The binder covered a mostly helical patch on a DUF222 domain-containing protein from Amycolatopsis. Methionine, leucine and phenylalanine formed a nonpolar strip through the patch, with arginines along its sides and an exposed loop and glutamates toward one end.

Target sequence: MTVQHHLIDDACAEVGERLAGEFAGWLSPAAVGHIVRAAARDLDGQIVPEALGEMLHRLAGFRIARLVGATHGTYQPSRDHAWTP

The starting design, a 73-residue minibinder: SKRIKELRAQIKDTADDIGQNSEGILNLFDNEFREILEAERNGTAFLPAEESKRELIELMEPYLRHVKKRKAQ

Predicted starting complex, target first:
Amino acid sequence: MTVQHHLIDDACAEVGERLAGEFAGWLSPAAVGHIVRAAARDLDGQIVPEALGEMLHRLAGFRIARLVGATHGTYQPSRDHAWTP
Amino acid sequence: SKRIKELRAQIKDTADDIGQNSEGILNLFDNEFREILEAERNGTAFLPAEESKRELIELMEPYLRHVKKRKAQ
Repeated sequence: MTVQHHLIDDACAEVGERLAGEFAGWLSPAAVGHIVRAAARDLDGQIVPEALGEMLHRLAGFRIARLVGATHGTYQPSRDHAWTP
Repeated sequence: SKRIKELRAQIKDTADDIGQNSEGILNLFDNEFREILEAERNGTAFLPAEESKRELIELMEPYLRHVKKRKAQ
């Protein structure tokens, strides 16, 4: 593991935990984790390391919200608290 | 979409000013924007388009802030 890989792994774990909590009841933590790691690969080499956590959370969260909406048909990210269990 | 286009232009211009390659990140934002518009047009958008665009703006604005910060250094 290189230092860069540790930073990415740490960001994925932290963001994955927060998003798994945010989307609890909609996706399993494992599904969230896979989406977060995919988002991290897309950002790799595109942003400075200090921005990684913020950008990763926003990109992965954006993708998860769209996935949940497409799968369940009524999810709206700005109104998801009105629809979630 | 006017704000998204403005942000795209500002990101490109700011990155160009400091010689930073922005092609990859702009392509990422373009793809996400295209997917929002395609879902809306095809009737597969279960998310309101305005909310999806707002989330994309909240993704792009932090990136622009980071590029501007680097320009100021």

The binder's second and third helices lay along this strip. Its L28 and L59 both touched target L59, while its E32, E35 and E58 paired with the flanking arginines. Residues below belong to the binder unless marked as the target's, and each mutant was made from the incumbent, the best design up to that point. All structures and effects on binding were computed predictions, not measurements.

## Mutant 1

L47->F, E58->L and H66->N together scored far below the starting design. Loop residue L47 had rested on target R66 and Y75, while in the third helix E58 had paired with target R58 and H66 had touched target A51. Leucine could not preserve that salt bridge, but without a reliable pose the cause remained uncertain.

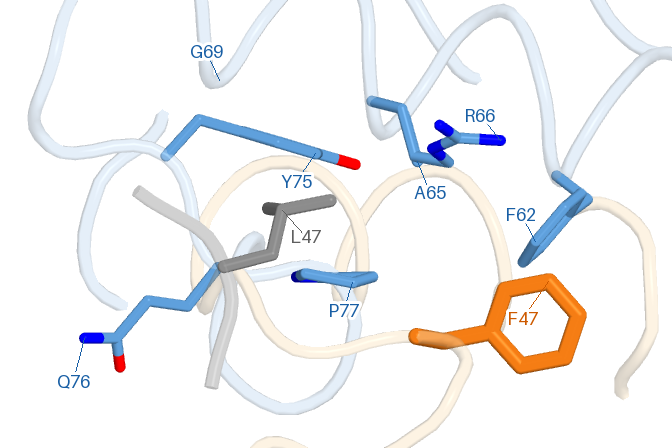
L47->F laid onto the earlier pose, with the old side chain gray, the new one orange and target residues, including R66 and Y75, blue. Only one of the repeated predictions is pictured each time, with dashes for its possible hydrogen bonds; the description keeps to bonds found in a majority of the models.

## Mutant 2

The single change R70->T scored above the starting design and gave a new incumbent. Near the end of the third helix, arginine had lain against target V48, which the shorter threonine only grazed. E35 also lost its salt bridge to target R66, and I36 its contact with target F62. The contacts did not explain the gain.

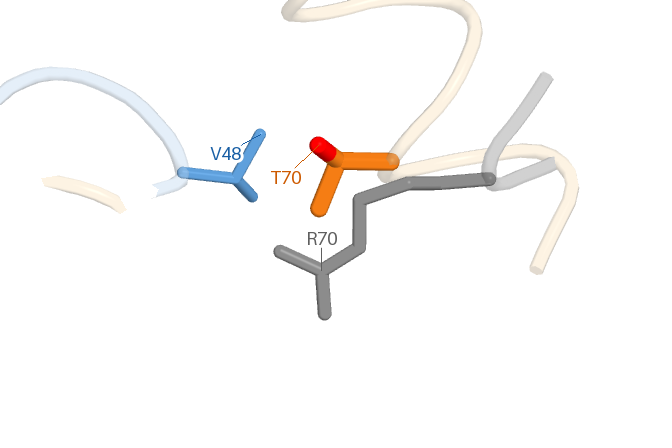
R70->T beside target V48.

## Mutant 3

With I25->V and E58->Y, the design scored below the incumbent. Valine in the second helix preserved the contact with target Q46. E58 had scarcely reached target R58 in the incumbent, whereas Y58 lay against target R58 and W83 and made a backbone hydrogen bond to the arginine. Other contacts formed too, but H66 lost a hydrogen bond to target E54, possibly offsetting them.

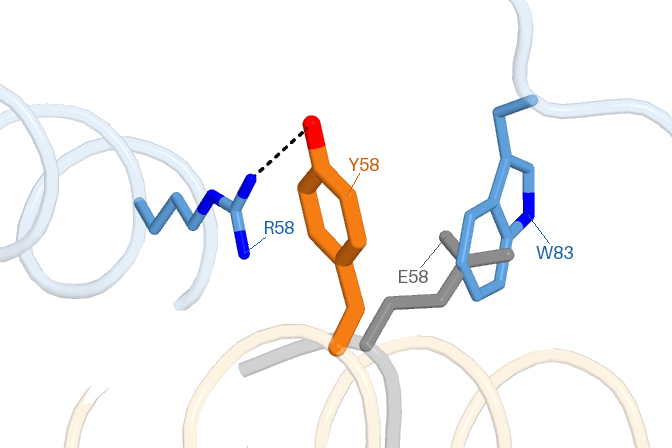
E58->Y with target R58 and W83.

## Mutant 4

The aromatic changes I25->Y, L28->Y and L59->F scored far below the incumbent. I25 had touched target Q46, L28 target D42 and L59, and binder L59 target R58, L59 and F62. No dependable pose emerged. The rings may have crowded a surface suited to smaller aliphatic side chains, though none was tested alone.

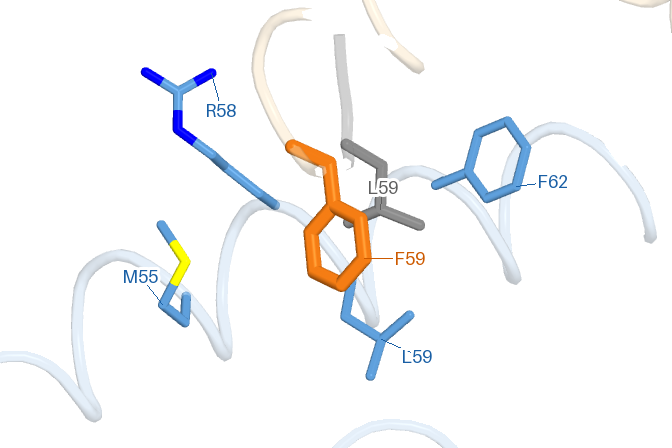
L59->F among target M55, R58, L59 and F62.

## Mutant 5

F46->Y, which added a hydroxyl to a loop residue, scored below the incumbent. Phenylalanine had contacted target R66, G69 and A70; tyrosine met target A65, G69 and Y75 in a shifted pose. E35 and I36 regained their earlier contacts, but I25 and Y63 lost theirs with target Q46. Accommodating the hydroxyl may thus have disturbed the opposite end of the interface.

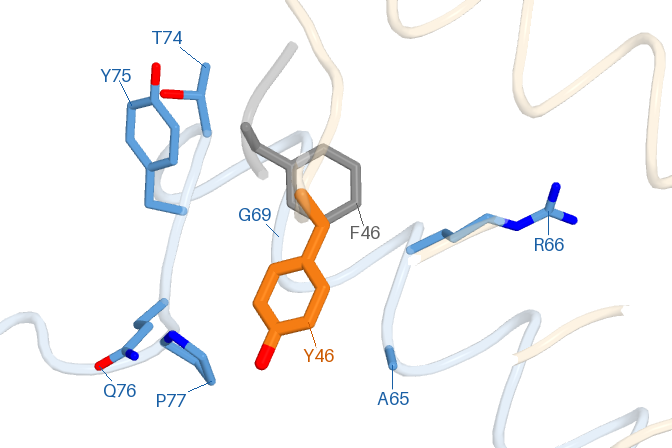
F46->Y near target A65, R66, G69 and Y75.

## Mutant 6

Combining E32->M with L59->E produced a mutant that scored far below the incumbent. E32 had touched target F62 and paired with target R66, and L59 had occupied the nonpolar strip. The mutant could not be placed with confidence. Losing a salt bridge and putting a carboxylate against nonpolar side chains were both plausible costs.

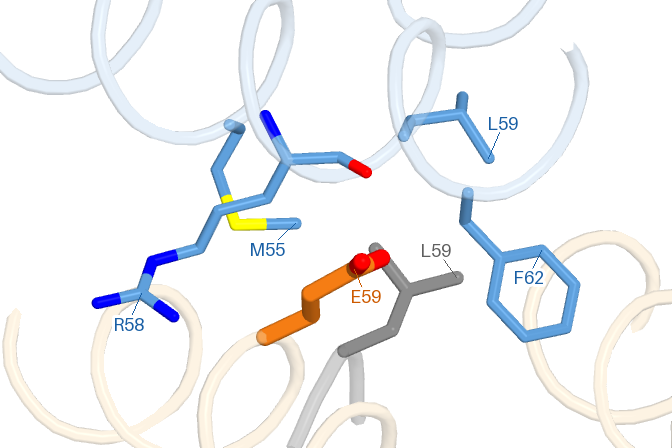
L59->E with target M55, R58, L59 and F62.

## Mutant 7

F46->K, E55->V and the reversion T70->R scored far above the incumbent, and all were carried forward. K46 exchanged the ring's packing for a hydrogen bond to the backbone of target L67. V55 offered target F62 a nonpolar neighbour in place of a charged one, and R70 lay against target V48 while pairing with target E50.

The pose shifted, bringing Q20, I25 and F29 onto target V48, I47 and M55, respectively. This wider nonpolar coverage may have mattered, but no single change could be credited, least of all an arginine whose removal had helped earlier.

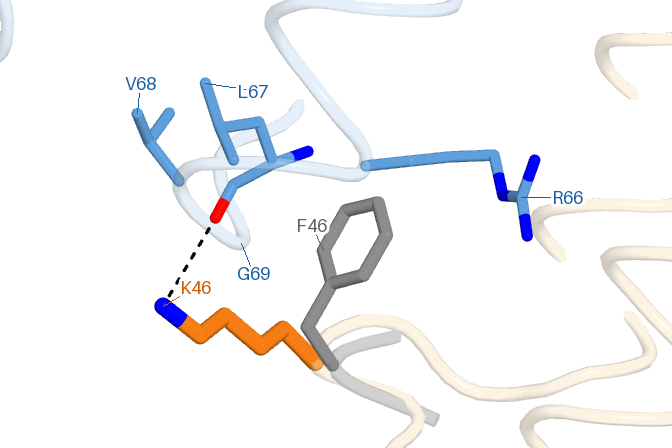
F46->K near target R66, L67, V68 and G69, with the old binder laid onto the new pose.

## Mutant 8

The mutant bearing L28->Q, E32->K and S52->E scored far below the incumbent. L28 had covered target D42 and L59, and E32 had paired with target R63 and R66; neither replacement held a steady contact. In a different pose, E52 took over those arginines, where serine had made only glancing contact. Charge repulsion at K32 and lost nonpolar packing at Q28 probably outweighed the new pairing.

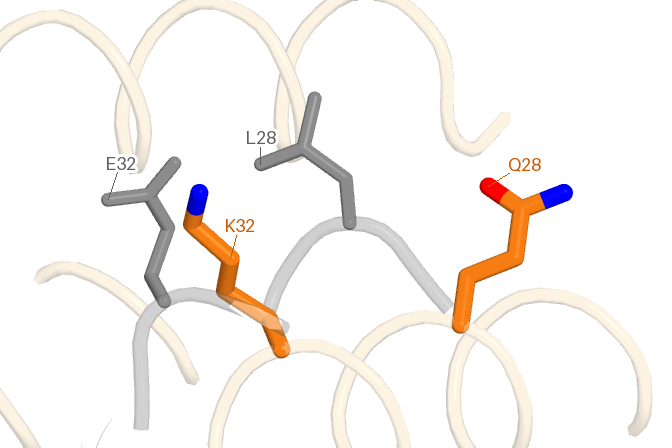
E32->K and L28->Q, with the old binder laid onto the new pose and no target residue near enough to draw.

## Mutant 9

V55->M and P62->T, both in the third helix, scored above the incumbent and were retained. The longer methionine kept valine's contact with target F62 and reached target A65. Threonine stayed against target E54 and R58, touched target M55 and made a hydrogen bond to target R58 that proline had lacked. Elsewhere, S52 engaged target R66 as E32 released it. Removing proline may also have steadied the helix, but the two changes were not separated.

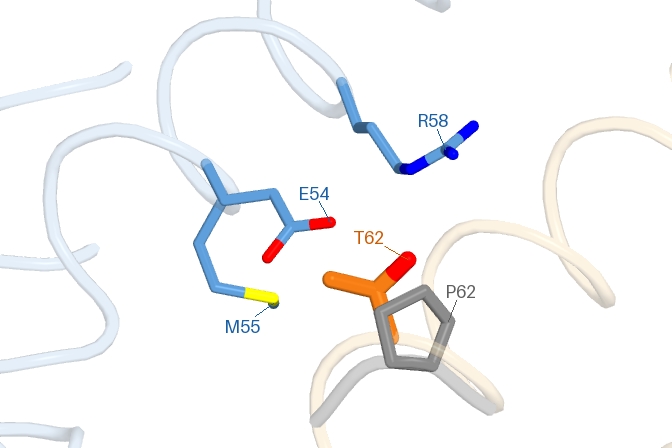
P62->T with target E54, M55 and R58.

## Mutant 10

L28->F with A39->E scored about level with the incumbent, which stayed. The ring kept leucine's contact with target L59 and traded target D42 for L43. E39 formed a salt bridge to target R66, which alanine had hardly reached. E32 and E35 also paired with that arginine while I36 and S52 lost contacts to it, suggesting an exchange of partners with little net benefit.

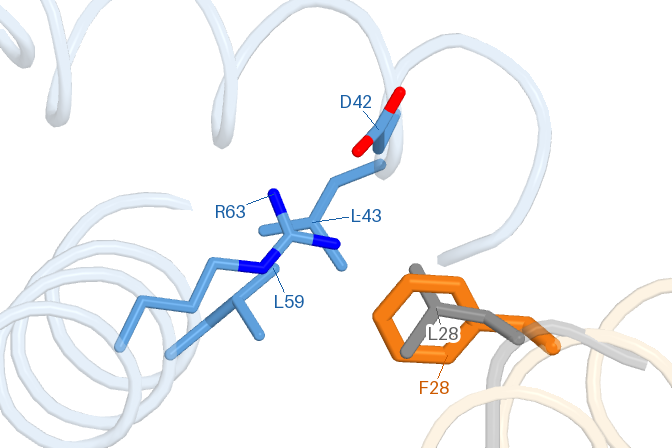
L28->F among target D42, L43, L59 and R63.

## Mutant 11

On its own, R70->K scored much the same as the incumbent and was not adopted. Lysine still lay against target V48 but lacked the salt bridge to target E50. That pair apparently contributed little, as is common where water competes for charges at an interface rim.

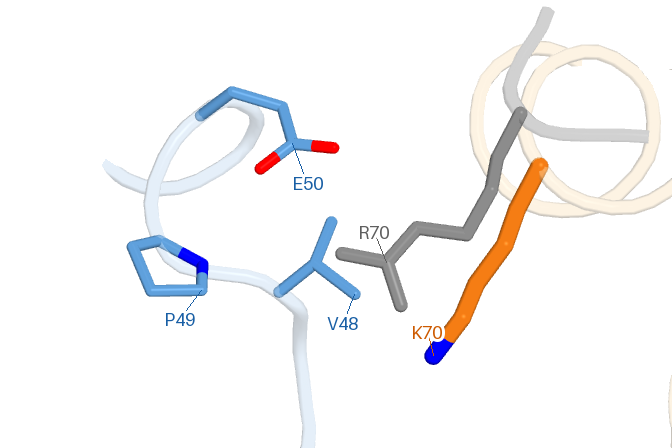
R70->K beside target V48, P49 and E50.

## Mutant 12

Pairing Q20->M with R70->K again left the score about level, and the incumbent stood. Loop residue Q20 and helical R70 had both rested on target V48; their replacements only brushed it, and the salt bridge to target E50 was absent. These peripheral contacts seemed dispensable.

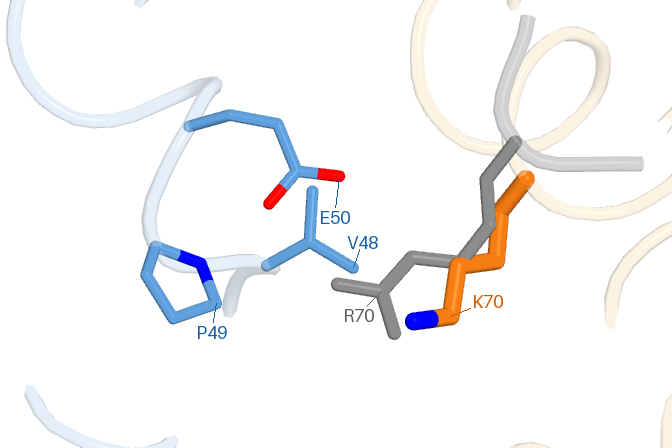
R70->K in the double mutant, with target V48, P49 and E50.

## Mutant 13

E32->W, E35->D and E58->Y scored below the incumbent. Tryptophan covered target L59 and F62 but gave up the salt bridge to target R63, and D35 lost a marginal contact with target R66. Y58 replaced the salt bridge to target R58 with a hydrogen bond and reached the target's tail, from A82 to P85. Meanwhile L28 left target D42 and L59, and I36 left target F62. The tail contacts apparently did not repay these central losses.

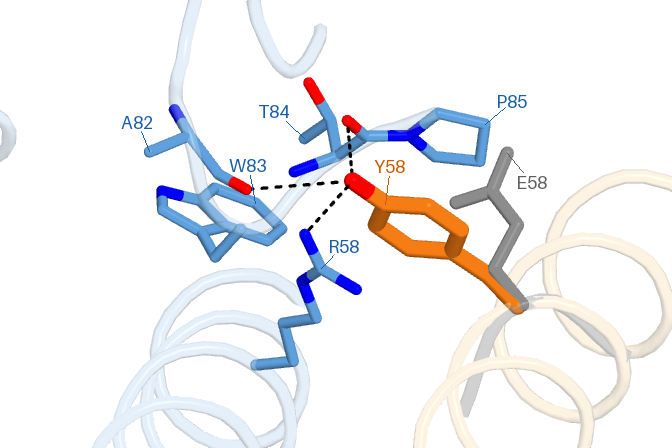
E58->Y with target R58 and A82 through P85, the old binder laid onto the new pose.

## Mutant 14

The combination of L47->M, E51->R and H66->F scored on a par with the incumbent and was set aside. M47 stayed on target A65 and R66 but traded target G69 and A70 for T71, which R51 touched less than glutamate had. F66 exchanged histidine's hydrogen bond to target E54 for broader packing across target E50, A51 and E54. Gains and losses may have been small or may have cancelled.

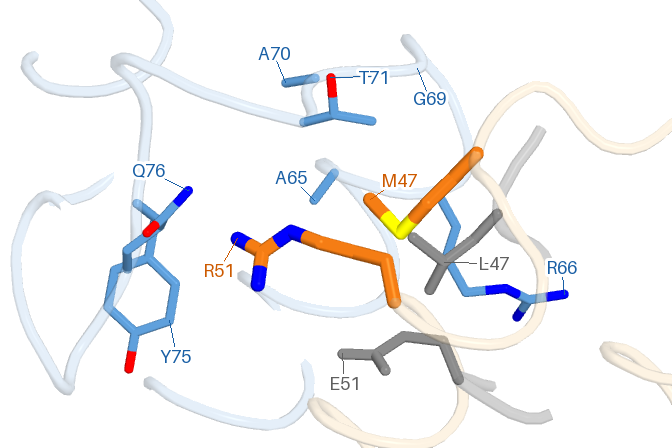
L47->M and E51->R near target A65, R66, T71 and Y75.

## Mutant 15

With I25->P and L59->R, the mutant scored below the incumbent. Proline only skimmed target Q46 and I47, where isoleucine had packed. R59 kept contact with target R58 and L59 but exchanged target M55 for F62, and L28, I36 and S52 each lost contacts. A positive charge beside target R58 and a proline in the second helix could each have been responsible.

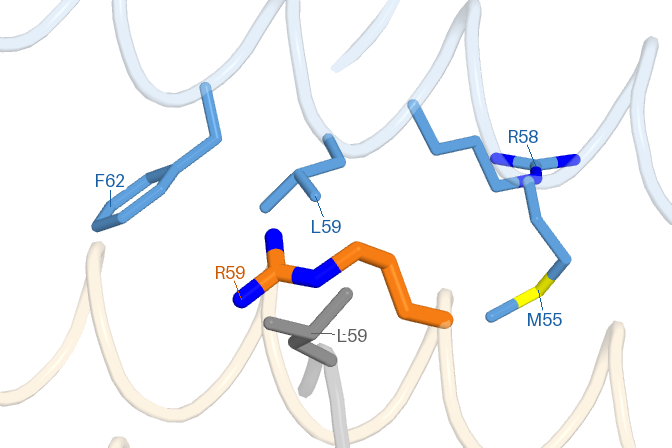
L59->R among target M55, R58, L59 and F62.

## Mutant 16

K46->S scored neither clearly above nor below the incumbent, so lysine remained. In the incumbent, K46 only grazed target R66, L67 and G69; serine made a hydrogen bond to the backbone of target R66. Neither length nor positive charge appeared necessary at this loop position.

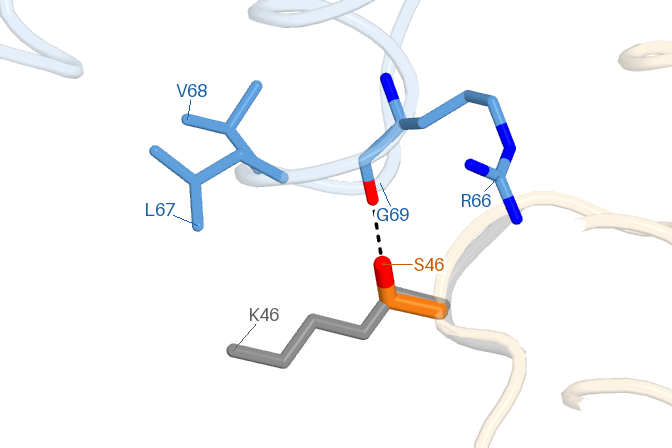
K46->S beside target R66, L67, V68 and G69.

## Mutant 17

R70->Y scored about even with the incumbent and was not kept. The ring lay against target V48 and E50, replacing the salt bridge with packing, while I25 lost contact with target Q46. As with lysine, the result suggested a permissive site.

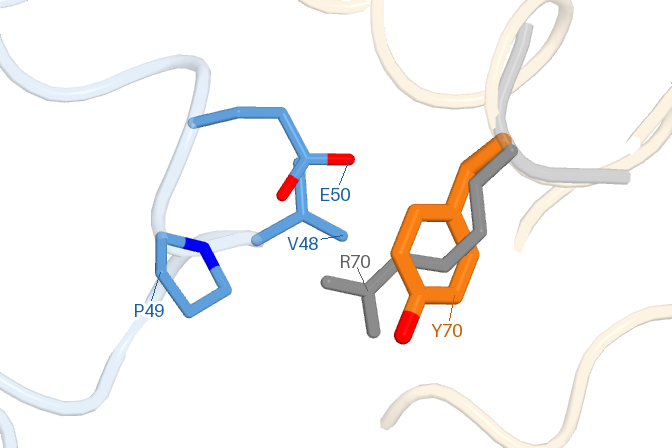
R70->Y with target V48, P49 and E50.

## Mutant 18

Together, A39->D and L59->Y scored far below the incumbent. D39 turned a faint contact with target R66 into a salt bridge, and Y59 touched target M55, R58 and L59 just as leucine had, so the contacts alone did not explain the fall. Since an acid at position 39 had been tolerated in mutant 10, tyrosine's bulk and hydroxyl were the likelier cause.

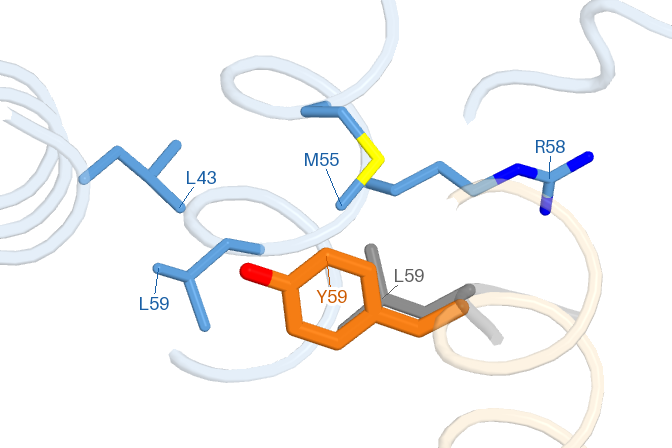
L59->Y among target L43, M55, R58 and L59.

## The resulting interface

Mutant 9 was the best design overall and scored far above the start, from which it differed by F46->K, E55->M and P62->T. Its interface was predicted with confidence.

Its sequence: SKRIKELRAQIKDTADDIGQNSEGILNLFDNEFREILEAERNGTAKLPAEESKRMLIELMETYLRHVKKRKAQ

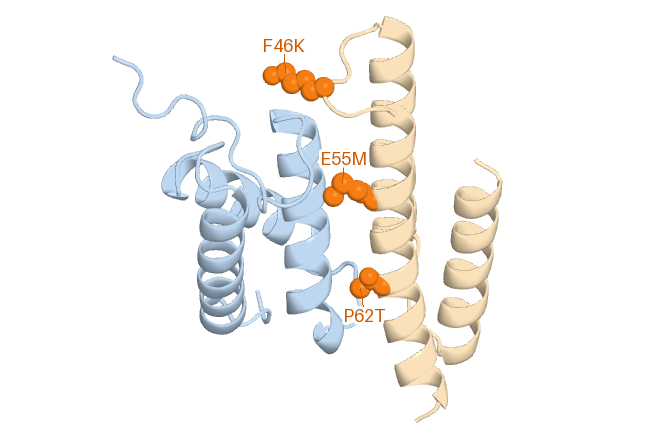
The whole final complex, with the target pale blue, the binder pale orange and the side chains that differ from the start as orange spheres.

The predictions favored nonpolar side chains over target M55, L59 and F62, supplied by binder L28, F29, I36, M55, L56 and L59, with I25 and Y63 extending the cover to target I47. Leucine appeared best suited to position 59: every mutant with an aromatic or charged residue there scored lower, although each carried other changes. Position 28 accepted phenylalanine in one combination, and the better designs had valine or methionine at 55.

Around this core, the favored design met target charges with complementary or hydrogen-bonding groups: E32 at target R63, S52 at target R66, E58 and T62 at target R58, and R65 and H66 at target E54. The edges were more forgiving, with lysine or serine serving at 46 and arginine, lysine or tyrosine at 70.

The predictions disfavored tyrosine in place of phenylalanine at 46, and combinations that removed E32 or E58, replaced I25 or put a polar group at 28. Extra salt bridges to target R66 and contacts with the target's tail came with no net gain. For predicted binding, this surface favored a closely fitted, largely aliphatic centre bordered by acidic and polar partners for its arginines.